# Substitutions in a minibinder against a CBS domain-containing protein

The target was a CBS domain-containing protein from Bacteria candidate phyla.

Target sequence: MKVRDIMTKDLTSIEKEISVKELIFILNSSGTTSVPVVDDEEKLIGFISESDIIKAALPGYFELLDGIAFIPDMNQLSKKLVQIEDDAIEKYMQREVVWVYDDDDDLQVADMMIRKNIRNIPVVNREGHLVGVVTRINLVQQLL

Starting binder: SRRERDEERAALAERAARLLAEQFGNRSRRYLEAARRARDRDPELYERLKGQLFRIQRRLVRRSGNPEAAELYERARNQ

Backbone model:
């Protein structure tokens, strides 16, 4: 089968100009941890996750100290999130996005997602428009 | 009232989202749901999310070629 036969069209996408605050609210409202970023023609230009936001809120010093040891203090994380909440997500998004075509083979994509532990992969058409997402649960449903 | 006009605008946007869903899924509907959750909690966020809803609907209407969706979008925008 093709990727378009297993993908979901029921997805959230965002523009690069939205704020971190808007993104956090959208992620929480939709129950997802990551979303594709599109331009004004719905072409895929980036990807951003809750972990990207957490990394953006952390001081560079925490990264040098294996950061995790100093972030369990949720008050410090909250203060840092407030500091960046008005930033456009373009500042923090991943520009080198892993994606697949809607006419790609579903088994090759499934193998890649499982081996690389990818939870969600954006799907584009040949013009680069975002048309769907493949999730691990979509893949599992096809194997049953 | 302003609240009544806002509710009428939201109803029109939801009808447009349903027409667009067959071709594009619930992309614009998700923004409407997010805006509804924000409405009584954070008025500035609510206005931003409504703006994002209308921007995504504009793009999807243009790609759809669906004149009924376009009419609903324009009516909602003009409320």
């Amino acid at each position: 089968m093709k990727v378009r036969d297993i993908m979901t069209k029921d997805l959230t996408s965002i523009e690069k100009e939205i704020s971190v605050k808007e993104l956090i609210f959208i992620l929480n409202s939709s129950g997802t941890t990551s979303v594709p970023v599109v331009d004004d023609e719905e072409k895929l230009i980036g990807f951003i996750s809750e972990s990207d936001i957490i990394k953006a809120a952390l001081p560079g010093y925490f990264e040098l100290l294996d950061g995790i040891a100093f972030i369990p203090d949720m008050n410090q994380l909250s203060k840092k999130l407030v500091q960046i909440e008005d930033d456009a997500i373009e500042k923090y998004m991943q520009r080198e996005v892993v994606w697949v075509y809607d006419d790609d083979d579903d088994l090759q994509v499934a193998d890649m997602m499982i081996r690389k532990n990818i939870r969600n992969i954006p799907v584009v058409n040949r013009e680069g428009h975002l048309v769907g997402v493949v999730t691990r649960i979509n893949l599992v449903q096809q194997l049953l | 009232s302003r609240r009544e006009r806002d509710e009428e605008r939201a109803a029109l946007a939801e009808r447009a989202a349903r027409l667009l869903a067959e071709q594009f899924g619930n992309r614009s509907r998700r923004y409407l749901e997010a805006a509804r959750r924000a409405r009584d909690r954070d008025p500035e966020l609510y206005e931003r999310l409504k703006g994002q809803l209308f921007r995504i609907q504009r793009r999807l209407v243009r790609r759809s070629g669906n004149p009924e969706a376009a009419e609903l979008y324009e009516r909602a925008r003009n409320q």

All structures and binding effects described here were computed, not measured.

## I56F

With I56F swapped in, the binder was predicted to bind far more weakly than the starting design. I56, in its third helix, had only grazed the target's S13 and E42, and the variant could not be placed reliably on the target. There may have been too little room for a rigid aromatic ring.

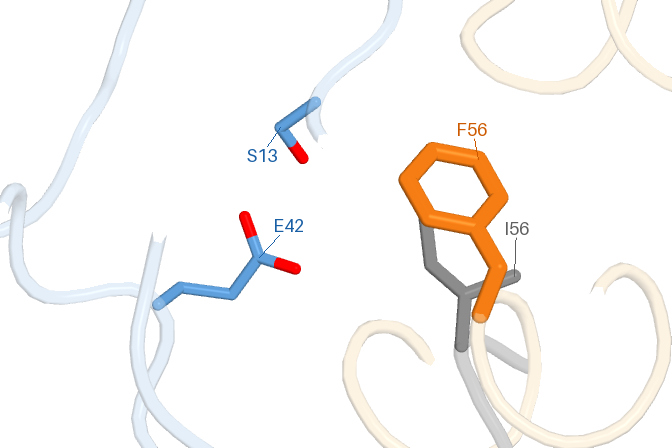
I56F beside target S13 and E42, with the old side chain in gray, the new one in orange and target residues in blue. Throughout, dashed lines are the polar contacts of just the one model drawn; the description keeps to bonds found in a majority of the models.

## A38M

One would expect the A38M variant to bind much more weakly than the starting design, still the running best. A38, in the binder's second helix, had rested against the target's F25, whereas methionine gave no trustworthy complex. A site that close to the ring probably could not take a long side chain.

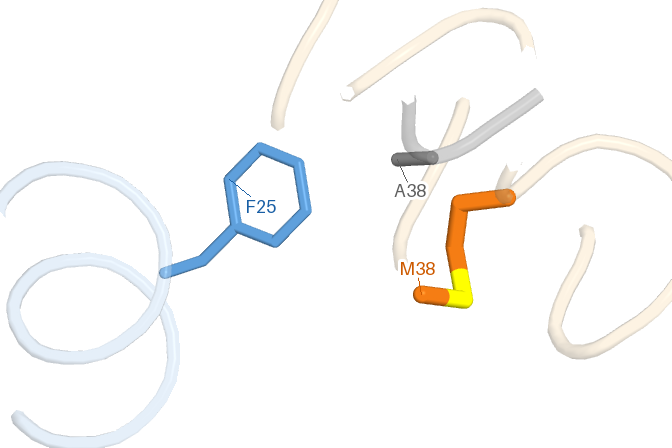
A38M next to target F25.

## V61L

The V61L variant showed far poorer predicted binding. V61, in the third helix, had no consistent contact with the target, yet leucine left the binding mode uncertain. The contacts did not explain the loss.

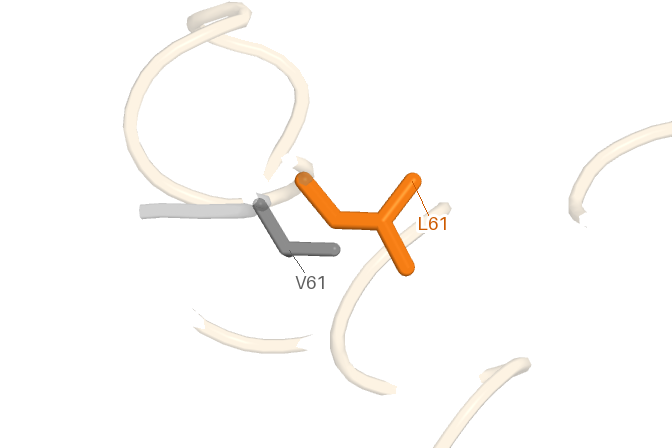
V61L overlaid on the earlier design's pose, with no target residue close enough to draw.

## R59M

R59M made modelled binding much weaker. R59, also in the third helix, had lain against the target's acidic E15, D40 and E42 and formed salt bridges with both glutamates. Methionine yielded no dependable pose, perhaps because a long, uncharged side chain was a poor match for those carboxylates.

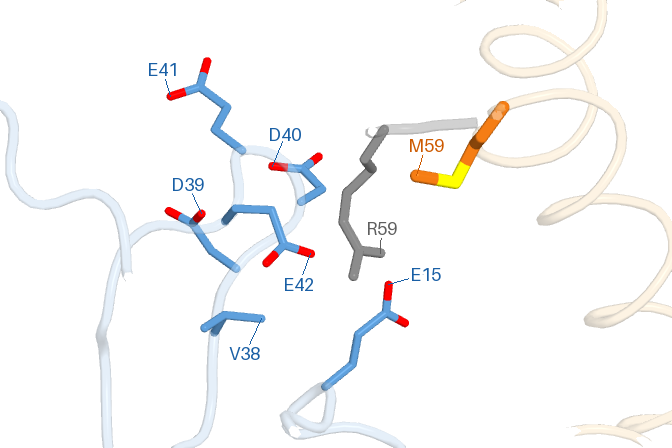
R59M overlaid on the earlier design's pose, near target E15, D40, E41 and E42.

## L49A

For L49A, the computed result was a large loss relative to the running best. L49 had reached from the third helix to the target's F25 and I26. With alanine no convincing complex emerged, suggesting that a methyl group was too small to cover this hydrophobic patch.

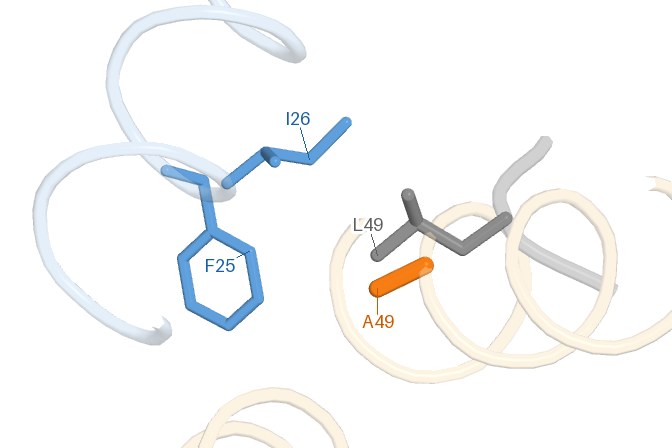
L49A facing target F25 and I26.

## R30G

Swapping in R30G gave a binder predicted to be stronger. R30, in the second helix, had formed a salt bridge with the target's D10 and leaned on T12, while glycine only brushed the target's T12, S29 and S30.

The gains lay elsewhere. The binder's N26 made a backbone-to-backbone hydrogen bond with target L11, and its E33 and A34 met target S29 and I26 respectively, although its L49 lost target F25. Removing the arginine plausibly let the binder settle closer, which would have outweighed an exposed salt bridge. This design became the running best.

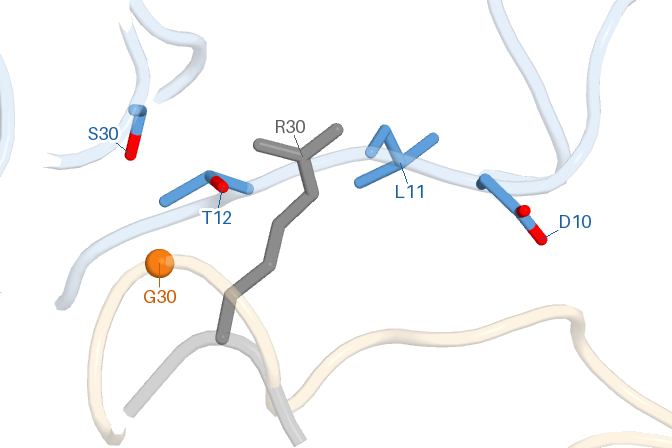
R30G near target D10, L11, T12 and S30.

## R27S

Adding R27S was expected to leave the binder holding the target far more weakly than the running best. From the loop before the second helix, R27 had lain along target L11, paired with E42 and hydrogen-bonded to the L130 backbone. Serine instead bonded to target D10 and, through its backbone, L11.

New contacts formed with target T12, S13 and I14, but the binder's Q23 and N26 lost their backbone hydrogen bonds to target K9 and D10. Nearby bonds apparently could not replace the arginine's reach and charge.

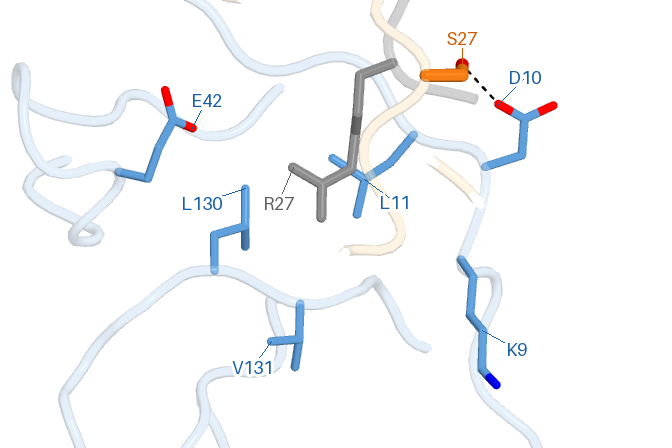
R27S among target K9, D10, L11, E42, L130 and V131.

## I56F on the R30G design

The I56F variant of the running best showed far poorer computed binding. Isoleucine had no stable target contact here, and phenylalanine only skimmed target S13 and E42. The binder's R27 gained a hydrogen bond to target S13, but its N26 lost the backbone pairing with target L11. The ring may have nudged the loop out of place while adding little itself.

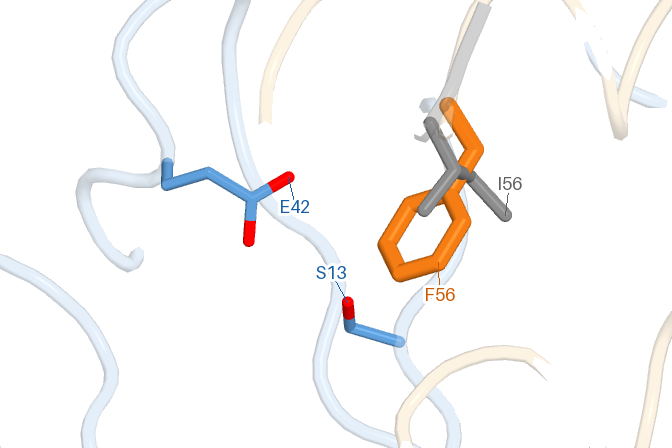
I56F near target S13 and E42.

## V61L on the R30G design

V61L made predicted binding much weaker in this background too. Valine again had no lasting target contact, and the leucine variant had no reliable pose. An effect on the binder's own helix packing was possible, but the contacts offered no explanation.

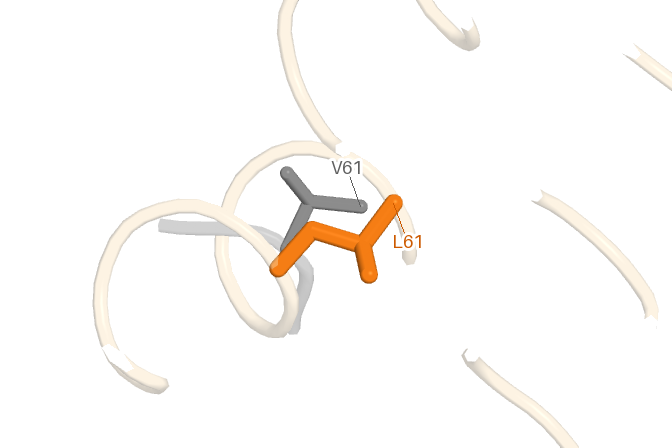
V61L, with no target residue near enough to be shown.

## L49W

Modelled binding for L49W came out as a loss relative to the running best. Leucine had contacted target I26, and tryptophan spread across E22, F25 and I26. However, the binder's A34 lost target I26, and its R48 no longer lay against target E22. The larger ring seemed to gain its contacts at the neighbours' expense.

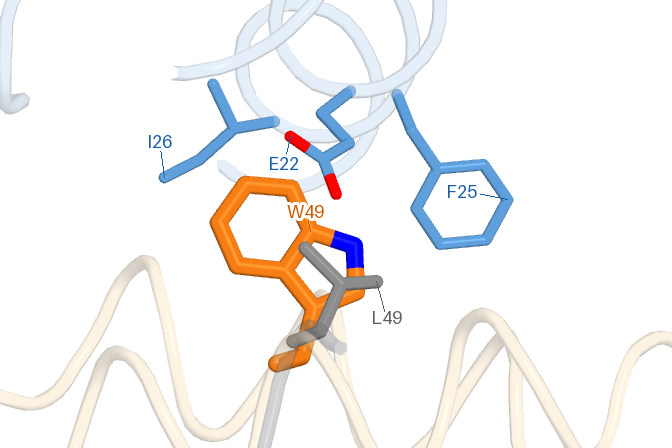
L49W against target E22, F25 and I26.

## A38S

With A38S swapped in, the binder was predicted to bind about as well as the running best. Alanine's packing against target F25 dwindled to a light touch with serine. Together with A38M, this suggested that small size mattered more here than hydrophobicity. The substitution was not kept.

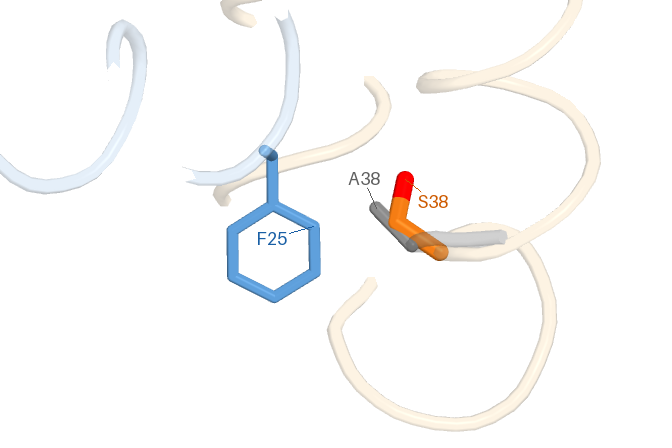
A38S beside target F25.

## Y31H

One would expect the Y31H variant to bind more tightly than the running best. Y31, in the second helix, had packed against target T12 and I26 and hydrogen-bonded to the S13 backbone. Histidine retained only the I26 contact, so the contacts did not account for the gain, though a smaller polar ring may have fitted more easily. R30G/Y31H became the running best.

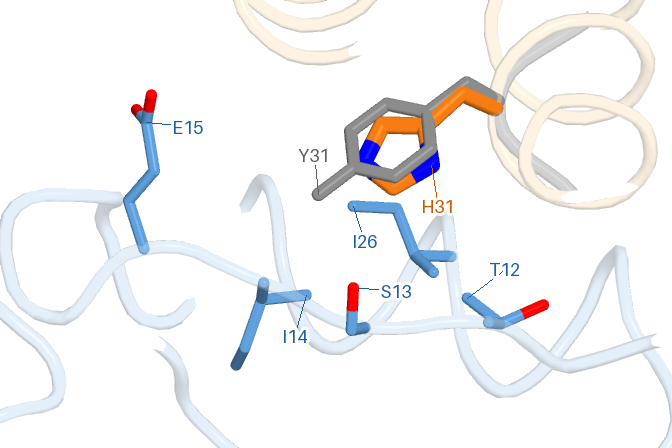
Y31H among target T12, S13, I14, E15 and I26.

## R59N

The R59N variant showed essentially unchanged predicted binding. Asparagine stayed against target D40 and E42 but gave up arginine's salt bridges to E15 and E42. The binder's H31 gained a hydrogen bond to the target S13 backbone, while its R27 lost one to the K9 backbone. Positive charge at 59 therefore appeared dispensable, making its removal an incomplete explanation for R59M. Arginine was retained.

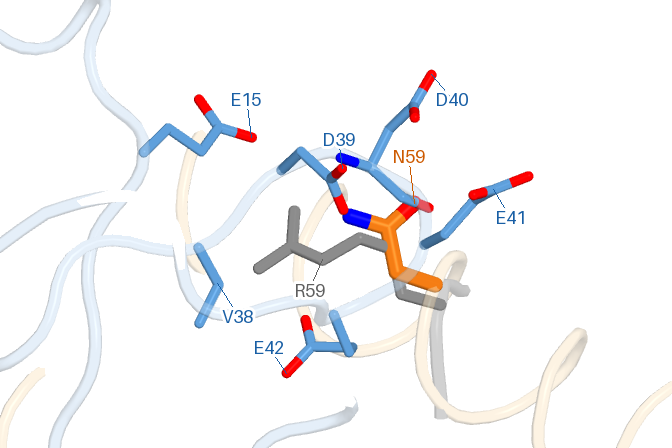
R59N near target E15, D40, E41 and E42.

## L45I

L45I made computed binding little different. L45, in the third helix, had covered target E22 and F25, and isoleucine added K21. The binder's H31 bonded to the target S13 backbone, and its Q52 met target E15 and bonded to its backbone. These extra contacts brought no clear benefit, and either aliphatic side chain seemed adequate. Leucine stayed.

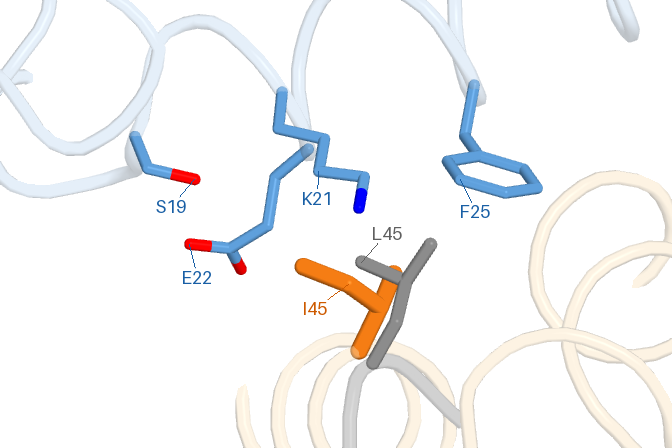
L45I beside target S19, K21, E22 and F25.

## R59P

For R59P, the predicted result was a gain over the running best. Proline gave up the salt bridges to target E15 and E42 and sat against the loop formed by D40, E41 and E42. The binder's H31 picked up target T12 and the S13 backbone hydrogen bond, and its L49 regained target F25, while its R63 stopped packing against target E42.

Proline usually strains a helix, but here its compact ring, or a slight bend, may have improved the seating of the whole interface. R30G/Y31H/R59P became the running best.

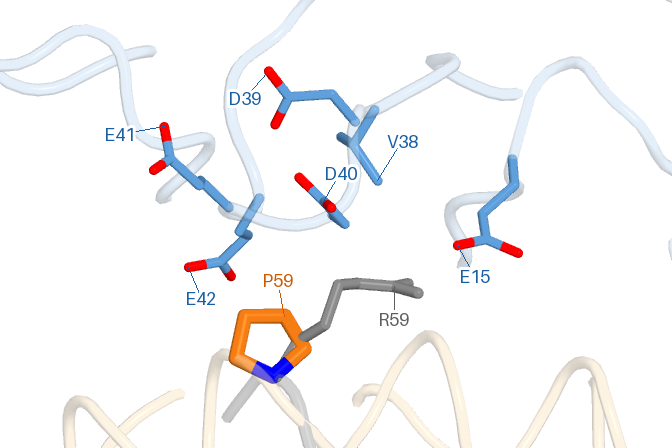
R59P near target E15, D40, E41 and E42.

## H31F

Swapping in H31F left a binder predicted to be weaker. Phenylalanine contacted target T12, S13 and I26 but could not make histidine's hydrogen bond to the S13 backbone. The binder's L49 also lost target F25, and its I56 lost target S13. Since tyrosine had also trailed histidine despite making that bond, ring size probably mattered along with polarity. Histidine was kept.

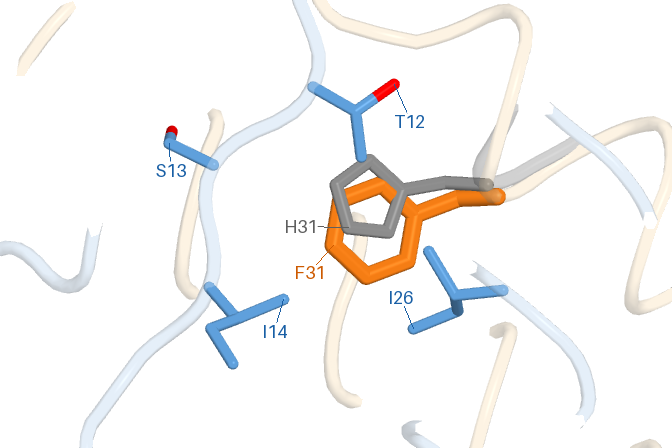
H31F among target T12, S13, I14 and I26.

## P59Y

The P59Y variant was expected to bind far more weakly than the running best. Tyrosine kept contact with target E41 and E42 but lost D40. Further away, the binder's R27 lost its bond to the target K9 backbone, its H31 lost target T12 and its L49 lost target E22. The bulky ring may have levered the binder out of position, and it was not adopted.

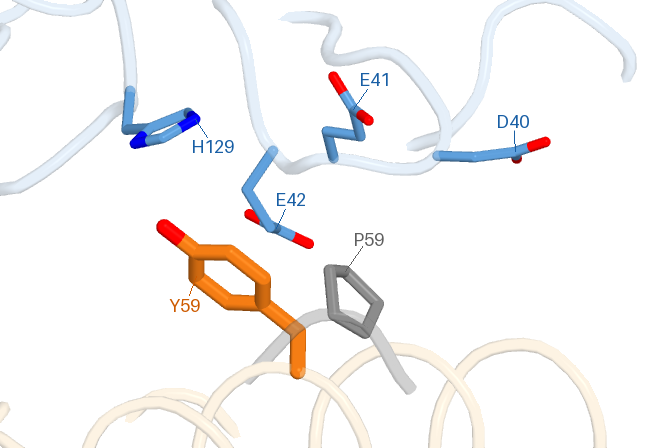
P59Y near target D40, E41, E42 and H129.

## The final design

The best design overall was R30G/Y31H/R59P. It had a confidently modelled interface and was predicted to bind far better than the starting design.

Final binder: SRRERDEERAALAERAARLLAEQFGNRSRGHLEAARRARDRDPELYERLKGQLFRIQRPLVRRSGNPEAAELYERARNQ

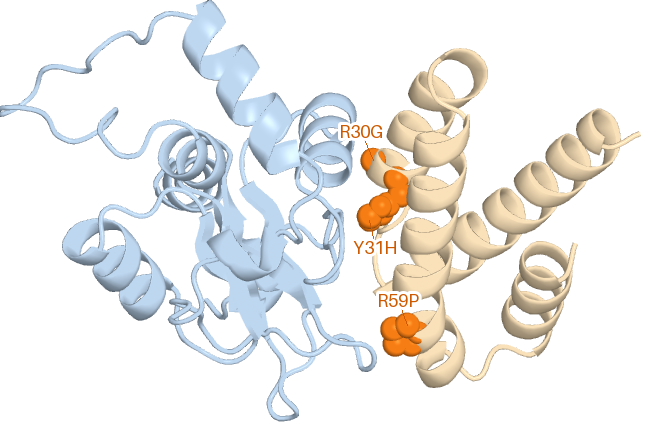
The final complex, with the target in pale blue, the binder in pale orange and the side chains that differ from the start as orange spheres.

## What the target wants from a binder

The predictions favored covering the target's F25 and I26 with modestly sized side chains at binder positions 34, 38, 45 and 49. Leucine suited 49 better than alanine or tryptophan, 45 accepted leucine or isoleucine, and 38 took alanine or serine but not methionine.

Along the target's K9 to S13, they favored backbone hydrogen bonds from the binder's Q23, N26 and R27, with glycine at 30 and histidine at 31. Arginine at 27, reaching target E42 and L130, was far preferable to serine. The binder's D42, R48, R55 and R63 formed salt bridges with target K21, E22, E15 and E42 respectively, although their importance was untested.

Against the target's D40 to E42 loop, the predictions favored proline at 59, tolerated asparagine or arginine, and disfavored methionine and tyrosine. They also argued against phenylalanine at 56 and leucine at 61. Added bulk was the main thing to avoid, since every predicted gain came from a smaller side chain, even where that cost a salt bridge.